User: How does this 64-residue minibinder sit on its target, a transcriptional regulator from Mycobacteroides?

Target: MGNSQAHLELFADCRLRAVFDLFAHRWDLVVMAALHDGPRRRNDLHERIGGLSDKVLTESLRRLLSAGLLTRRRYEQMPPRVEYELTTLGMSLVDGPMCVWGDWIHEHGDQILAAQENSAKHLRLHP

Starting binder: SLFEELTEEELDELFEQGVEIAREVLDSGDSSPRAVEAFRAGMAIQMQVALLQVERNRRRRARQ

Predicted structure:
């Protein structure tokens, strides 16, 4: 019963497709993760992420802002300072799904590694 | 680790494979338990690539 209901809801759920389309961009989750510890300026994000072109960062920020996952904050000082920050919704994504997956790998990664070393494969993972 | 040895091109390929697996399920209309499992696997690949990149960025900063 649950599988049948889940299958029907997968088909009919516009929200699922919209959320999928949001995550179909390699760097969006990475940009969000870089903001986990607090607000950052654009240049700090660019330096922190590495391997990310300026154009791709611009497009990622635009998508994340329009989805309500980030806010852009302007501080009244000289020179003006502009920072990006996760919204409550954005933080829930980082603290939820990303954290859960990361915790699982942290908890069980050594088990996977040990099992691979015991498999007698010629090509071993790094010792 | 093994994942740290992947090139940017290999990471792009892995991510795109996850996207394509998930998109194929959404576009096909297949609602079988097998199809739902494939969709979840595709999404998990996307998450895994993101976590790999986060770890690479952390290690790059530690070397500096």
């Amino acid at each position: 019963m649950g599988n049948s209901q889940a299958h029907l809801e997968l088909f009919a759920d516009c929200r699922l497709r919209a959320v999928f389309d949001l995550f179909a961009h390699r760097w969006d989750l990475v940009v969000m993760a870089a903001l986990h510890d607090g607000p950052r300026r654009r240049n700090d994000l660019h330096e922190r992420i590495g391997g990310l072109s300026d154009k791709v960062l611009t497009e990622s920020l635009r998508r994340l802002l329009s989805a309500g996952l980030l806010t852009r904050r302007r501080y009244e000082q000289m020179p003006p300072r502009v920072e990006y920050e996760l919204t409550t919704l954005g933080m829930s994504l980082v603290d939820g799904p990303m954290c859960v997956w990361g915790d699982w790998i942290h908890e069980h990664g050594d088990q996977i590694l040990a099992a691979q070393e015991n498999s007698a494969k010629h090509l071993r993972l790094h010792p | 680790s093994l994942f740290e040895e992947l090139t940017e091109e290999e990471l792009d390929e892995l991510f795109e494979q996850g996207v394509e697996i998930a998109r194929e399920v959404l576009d096909s209309g297949d609602s079988s338990p097998r199809a739902v499992e494939a969709f979840r696997a595709g999404m998990a690949i996307q998450m895994q690539v993101a976590l790999l990149q986060v770890e690479r960025n952390r290690r790059r900063r530690a070397r500096q």

Reply: Its first helix covers the target's Phe20 and Ala24, with salt bridges to Arg17 and Arg26. Its second crosses the target's Trp101, Leu29 and Val30, reaching Ile49. All structures and binding outcomes here are computed, not measured.

User: In the first round, where does F15H+F39Y+M43L stand relative to the starting design?

Reply: Ahead, as predicted, so it becomes the running best. The binder shifts, and His15 and Tyr39 make backbone hydrogen bonds that phenylalanine cannot, to the target's Ala24 and Arg26, and Leu16 and Phe20, respectively. Residue 43 moves from the target's Phe20 to Val19 and Phe23. No mutation can be credited alone.

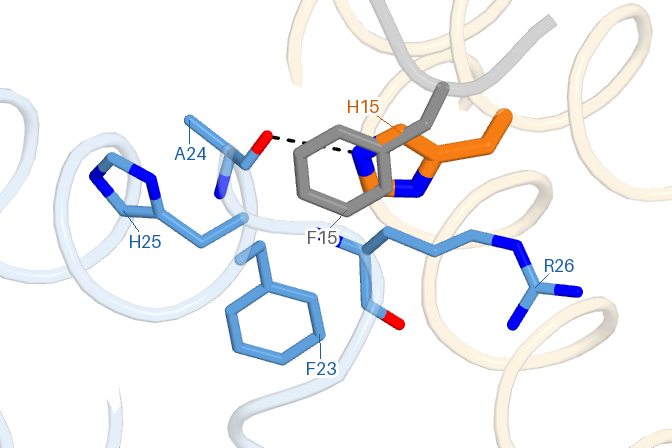
F15H near the target's Ala24, His25 and Arg26, with the old side chain gray, the new orange and target residues blue. Here and below, any dashes link polar atoms that lie close in one sampled model; the description keeps to bonds found in a majority of the models.

User: Does Q46I hurt binding?

Reply: No, it is predicted to help, and is kept. Gln46 touches the target's Phe23 and hydrogen-bonds to Ala24's backbone. Isoleucine keeps only the ring contact, suggesting that a nonpolar neighbour for Phe23 outweighs that bond.

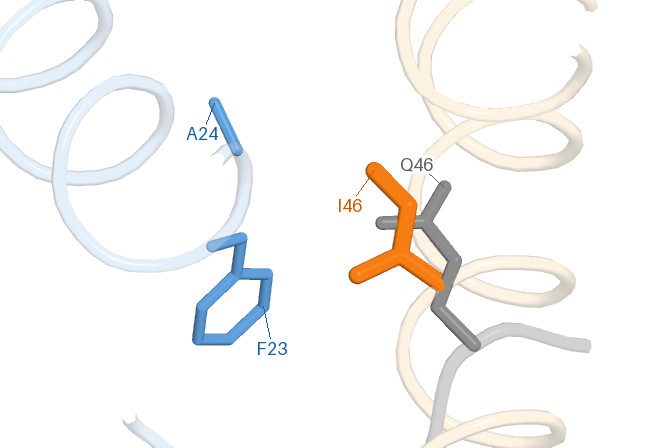
Q46I beside the target's Phe23 and Ala24.

User: True or false: L2F+L26I+D27S+L51F would cost some binding.

Reply: True, the predicted loss is large. Ser27 gives up the salt bridge to the target's Arg17, and Ile26 loses Phe11, Leu16 and a backbone bond to Arg17. Phe51 leaves the target's Met98 and Trp101 for Ile105. Any of these could contribute.

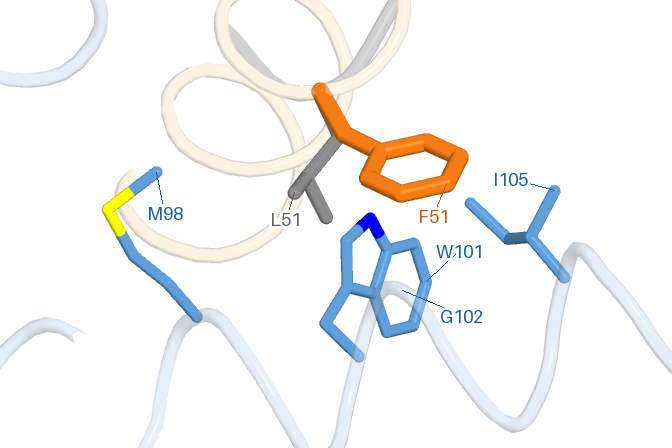
L51F among the target's Met98, Trp101, Gly102 and Ile105.

User: How does D12E+A50R+V54E affect the bound state?

Reply: It is greatly destabilised in the model, with no reliable placement for the binder. Ala50 and Val54 normally meet the target's Leu29, Val30 and Ala33, a nonpolar patch that probably resists bulky charges.

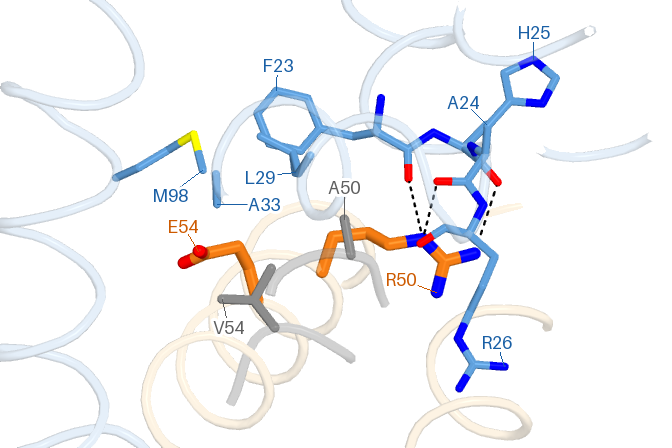
A50R and V54E with the target's Leu29 and Ala33.

User: Where does L26P+A35R+Q53E stand against the running best?

Reply: Far behind in predicted binding, although Glu53 turns a hydrogen bond with the target's Arg26 into a salt bridge. Pro26 loses the target's Phe11, Leu16 and the backbone bond to Arg17, and may distort its helix. Arg35 finds no lasting partner.

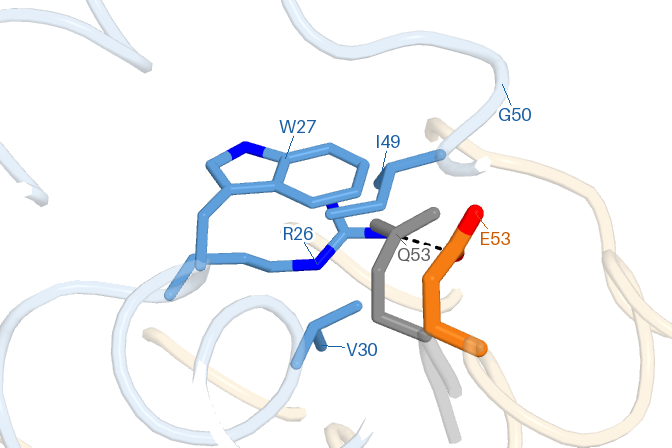
Q53E near the target's Arg26, Trp27 and Val30.

User: Does Y39F+Q48L+N57D weaken binding?

Reply: No, predicted binding is essentially unchanged, and the running best stays. Phe39 loses the target's Leu16, Leu48 settles against Ile105, and residue 57 switches its backbone bond from the target's Ile49 to Gly50. Gains and losses may cancel.

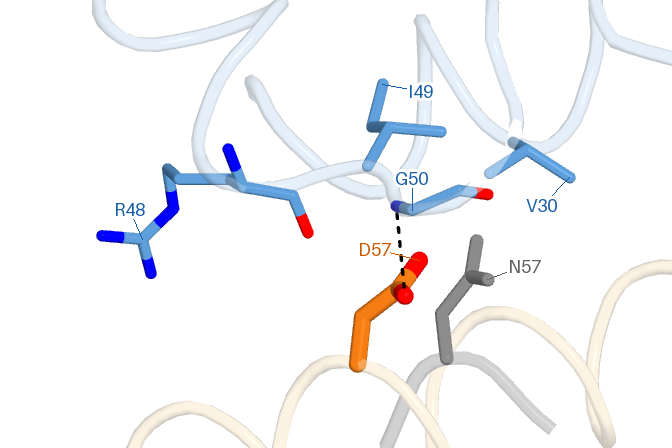
N57D beside the target's Ile49 and Gly50.

User: True or false: V19L would sacrifice some binding.

Reply: True, predicted binding falls. Both side chains touch the target's Phe20 and Ala24, so the contacts offer little explanation. Perhaps leucine is too long for the space.

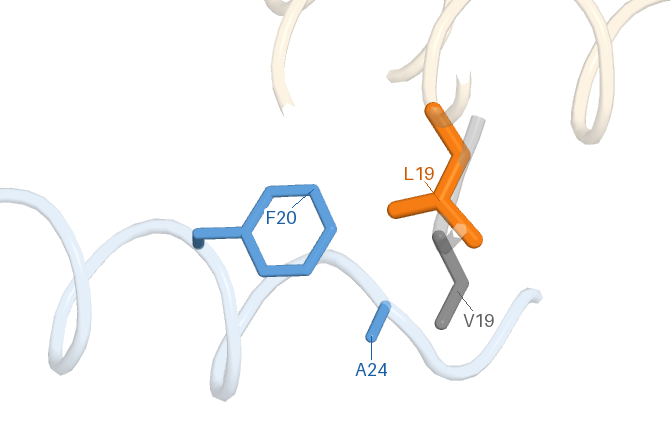
V19L against the target's Phe20 and Ala24.

User: What does H15N+R40Q+M47N+A50V do to the bound state?

Reply: The model shows a large destabilisation. Asn15 loses histidine's backbone bonds, and Gln40 loses the target's His7. Asn47 bonds to the backbone of the target's Met98 but abandons Phe23, Leu29 and Pro97, probably being too short and polar. Val50 adds the target's Val30.

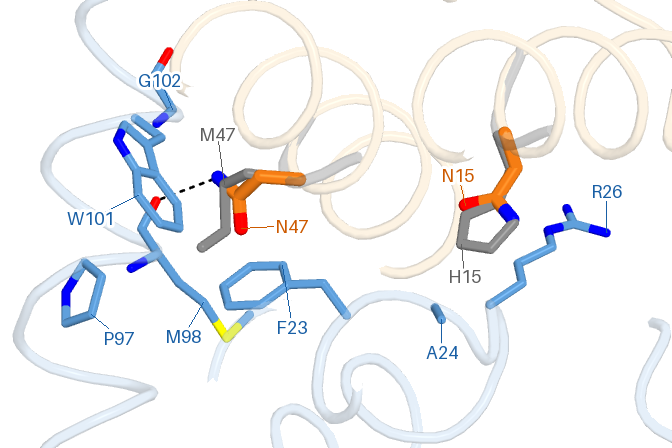
M47N and H15N with the target's Phe23, Arg26 and Met98, the old binder overlaid on the new pose.

User: How does V36L+L43F+A44M compare with the running best?

Reply: It is predicted to fall behind. Leu36 trades the target's Phe11 for Leu16, Phe43 adds Val19, and Met44 stays against Trp101. The binder's Arg40 loses its bond to the target's His7, perhaps because the added bulk nudges the helix.

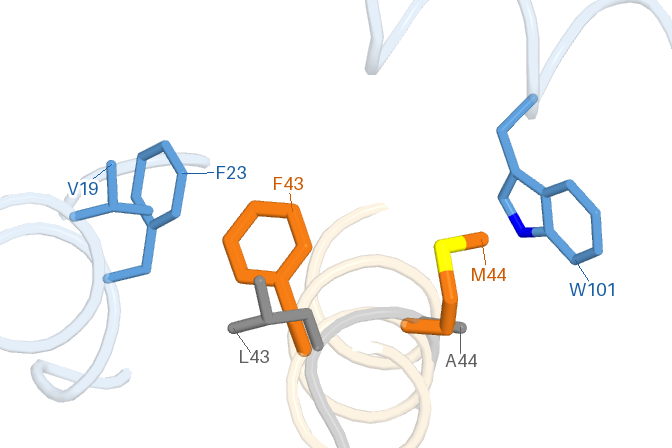
L43F and A44M with the target's Val19, Phe23 and Trp101.

User: Is I46L harmful to binding?

Reply: No, it improves predicted binding and is carried forward. Both isomers touch the target's Phe23. Leucine branches farther from the backbone, so it may fit the ring better, and it generally suits helices.

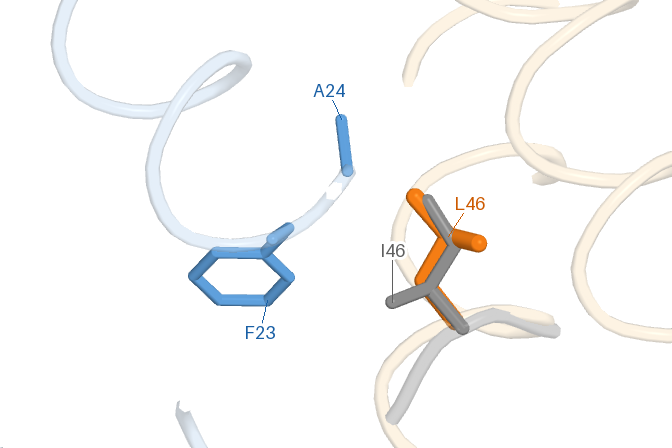
I46L beside the target's Phe23 and Ala24.

User: True or false: A22V+L46I+R61L would lose some binding.

Reply: True, according to the prediction. Val22 still meets the target's Phe20, and Ile46 its Phe23. Leu61 removes a like-charge pairing with the target's Arg48, but also a hydrogen bond to its backbone. The binder's Tyr39 loses its backbone bond too.

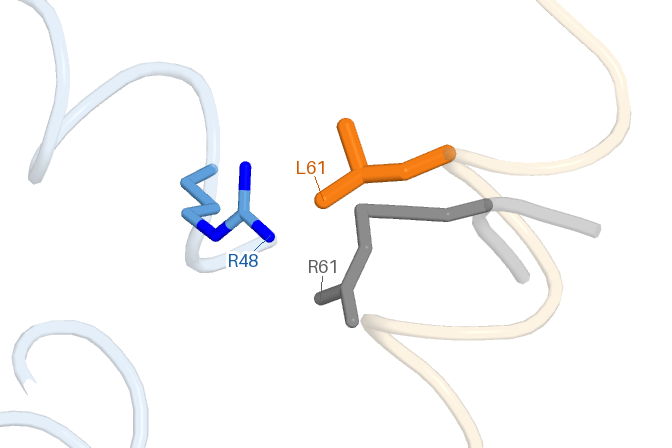
R61L next to the target's Arg48.

User: How would you characterise the effect of I21L+E24D+L46I on the complex?

Reply: Destabilising, in the model. Binder positions 21 and 24 have no lasting target contact before or after, so the return to Ile46 against the target's Phe23 is the likeliest cause.

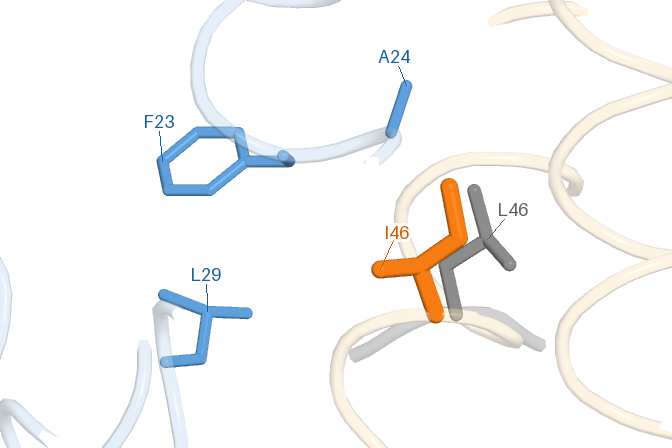
L46I with the target's Phe23, Ala24 and Leu29.

User: Where does S31W stand relative to the running best?

Reply: Level in predicted binding, so it is not adopted. Serine only grazes the target's Leu8, whereas tryptophan rests against Leu8 and Ala12. Extra contact from this binder loop apparently adds little.

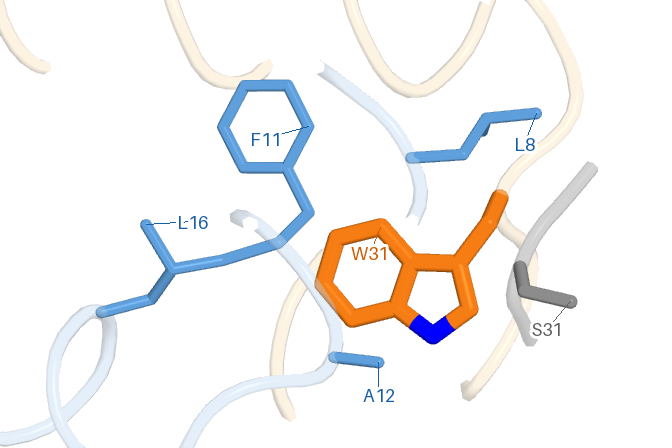
S31W near the target's Leu8 and Ala12.

User: Does L2A+D27N+Q48L hurt binding?

Reply: Yes, predicted binding drops. Ala2 hardly reaches the target's Leu113, which leucine contacts, and Asn27 reduces the Arg17 salt bridge to a hydrogen bond. Either could matter. Residue 48 only brushes the target's Trp101 in both forms.

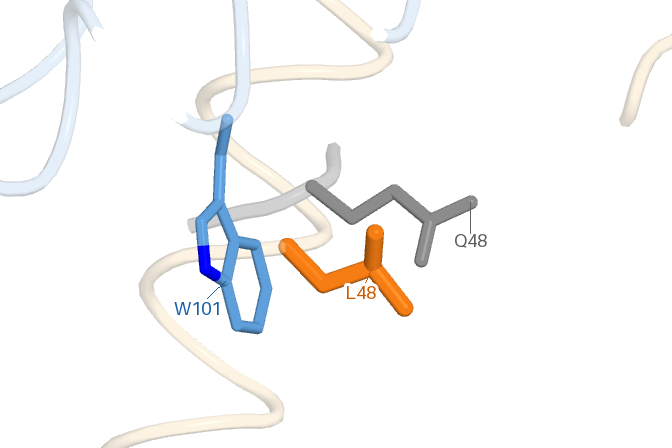
Q48L beside the target's Trp101.

User: True or false: D30E+L46A+M47E+L51Q would cost binding.

Reply: True, the predicted loss is severe, and the model cannot place the binder with confidence. Leu46, Met47 and Leu51 together cover the target's Phe23, Met98 and Trp101. Making them small, charged or polar probably dismantles the hydrophobic core.

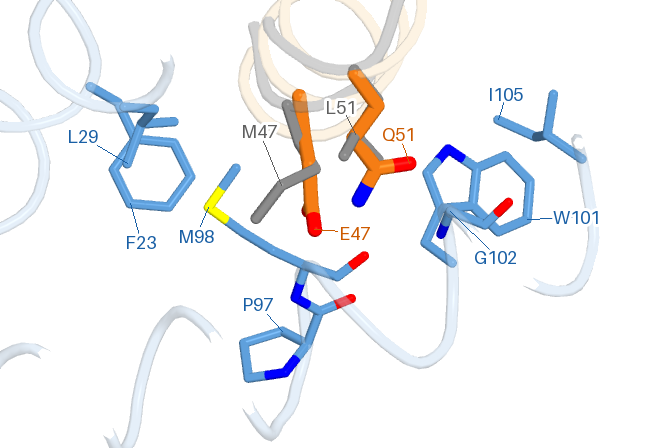
M47E and L51Q near the target's Phe23, Met98 and Trp101, the variant overlaid on the earlier pose.

User: What is the impact of E4T+V36R+A44L+N57D on the bound state?

Reply: It is predicted to be stabilised, and all four mutations are kept. Positions 4 and 36 have no lasting contacts either way, Leu44 skims the target's Trp101, and Asp57 bonds to the backbone of Gly50 instead of Ile49. These small changes leave the gain unexplained.

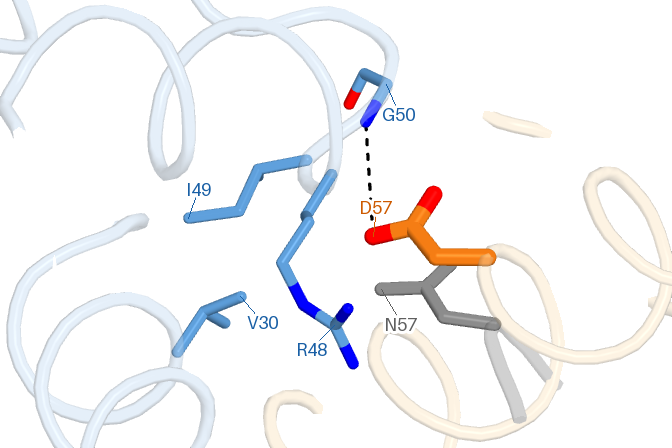
N57D with the target's Arg48, Ile49 and Gly50.

User: Where does L46I alone stand against this running best?

Reply: Behind, as modelled. Contact with the target's Phe23 persists, but the binder's Leu26 loses its backbone bond to Arg17 and Tyr39 loses Phe20. Branching at position 46 may affect how the whole binder sits.

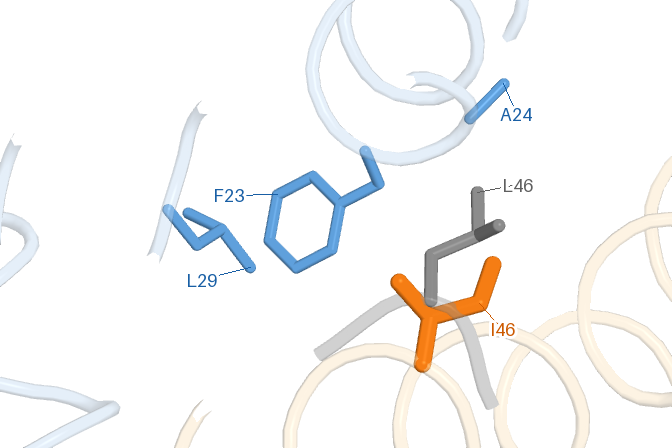
L46I beside the target's Phe23 and Ala24.

User: Does H15F+Y39F+L46Q+D57N damage binding?

Reply: Yes, heavily, in the prediction. All four restore starting residues. Phe15 and Phe39 cannot bond to the backbone of the target's Ala24 and Leu16, Gln46 puts a polar group against Phe23, and Asn57 returns to bonding Ile49. Their separate costs are unresolved.

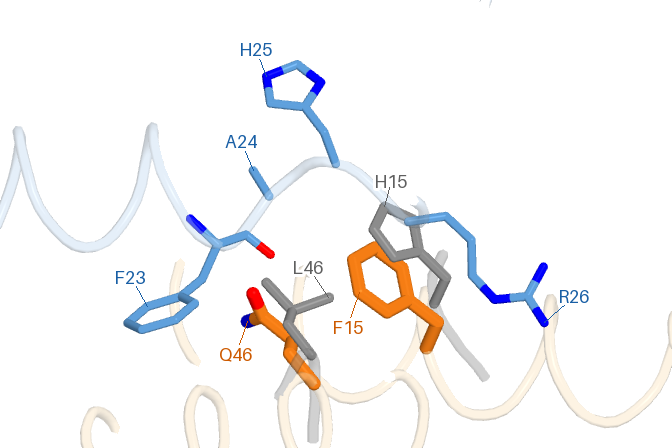
H15F and L46Q with the target's Phe23, Ala24 and Arg26.

User: Which design is best overall?

Reply: The one carrying E4T+F15H+V36R+F39Y+M43L+A44L+Q46L+N57D. It is predicted to bind far better than the start, with a confidently modelled interface.

Final binder: SLFTELTEEELDELHEQGVEIAREVLDSGDSSPRAREAYRAGLLILMQVALLQVERDRRRRARQ

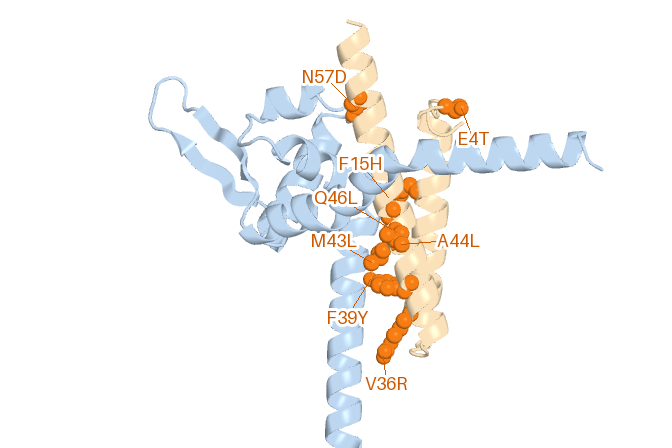
The final complex, with the target pale blue, the binder pale orange and side chains changed from the start as orange spheres.

User: What does this target want from a binder?

Reply: The predictions favor a hydrophobic core of well-fitted side chains. Single mutations give the clearest evidence: leucine over isoleucine over glutamine at binder position 46, against the target's Phe23, and valine over leucine at 19, against Phe20 and Ala24.

Grouped mutations suggest keeping Leu26 against the target's Leu16 and Phe20, Leu43 against Phe23, Met47 and Leu51 against Met98 and Trp101, and a small Ala50 against Leu29.

Around that core, the favored design uses His15, Tyr39, Asp57, Arg60 and Arg61 to hydrogen-bond to the target's backbone. Acidic Glu8 and Asp12 pair with the target's Arg26, and Asp27 with its Arg17.

The predictions argue against charged or polar residues in the core, proline at 26 and removing the charge at 27, though each was tried only alongside other mutations. Extra bulk at loop position 31 brings no predicted gain.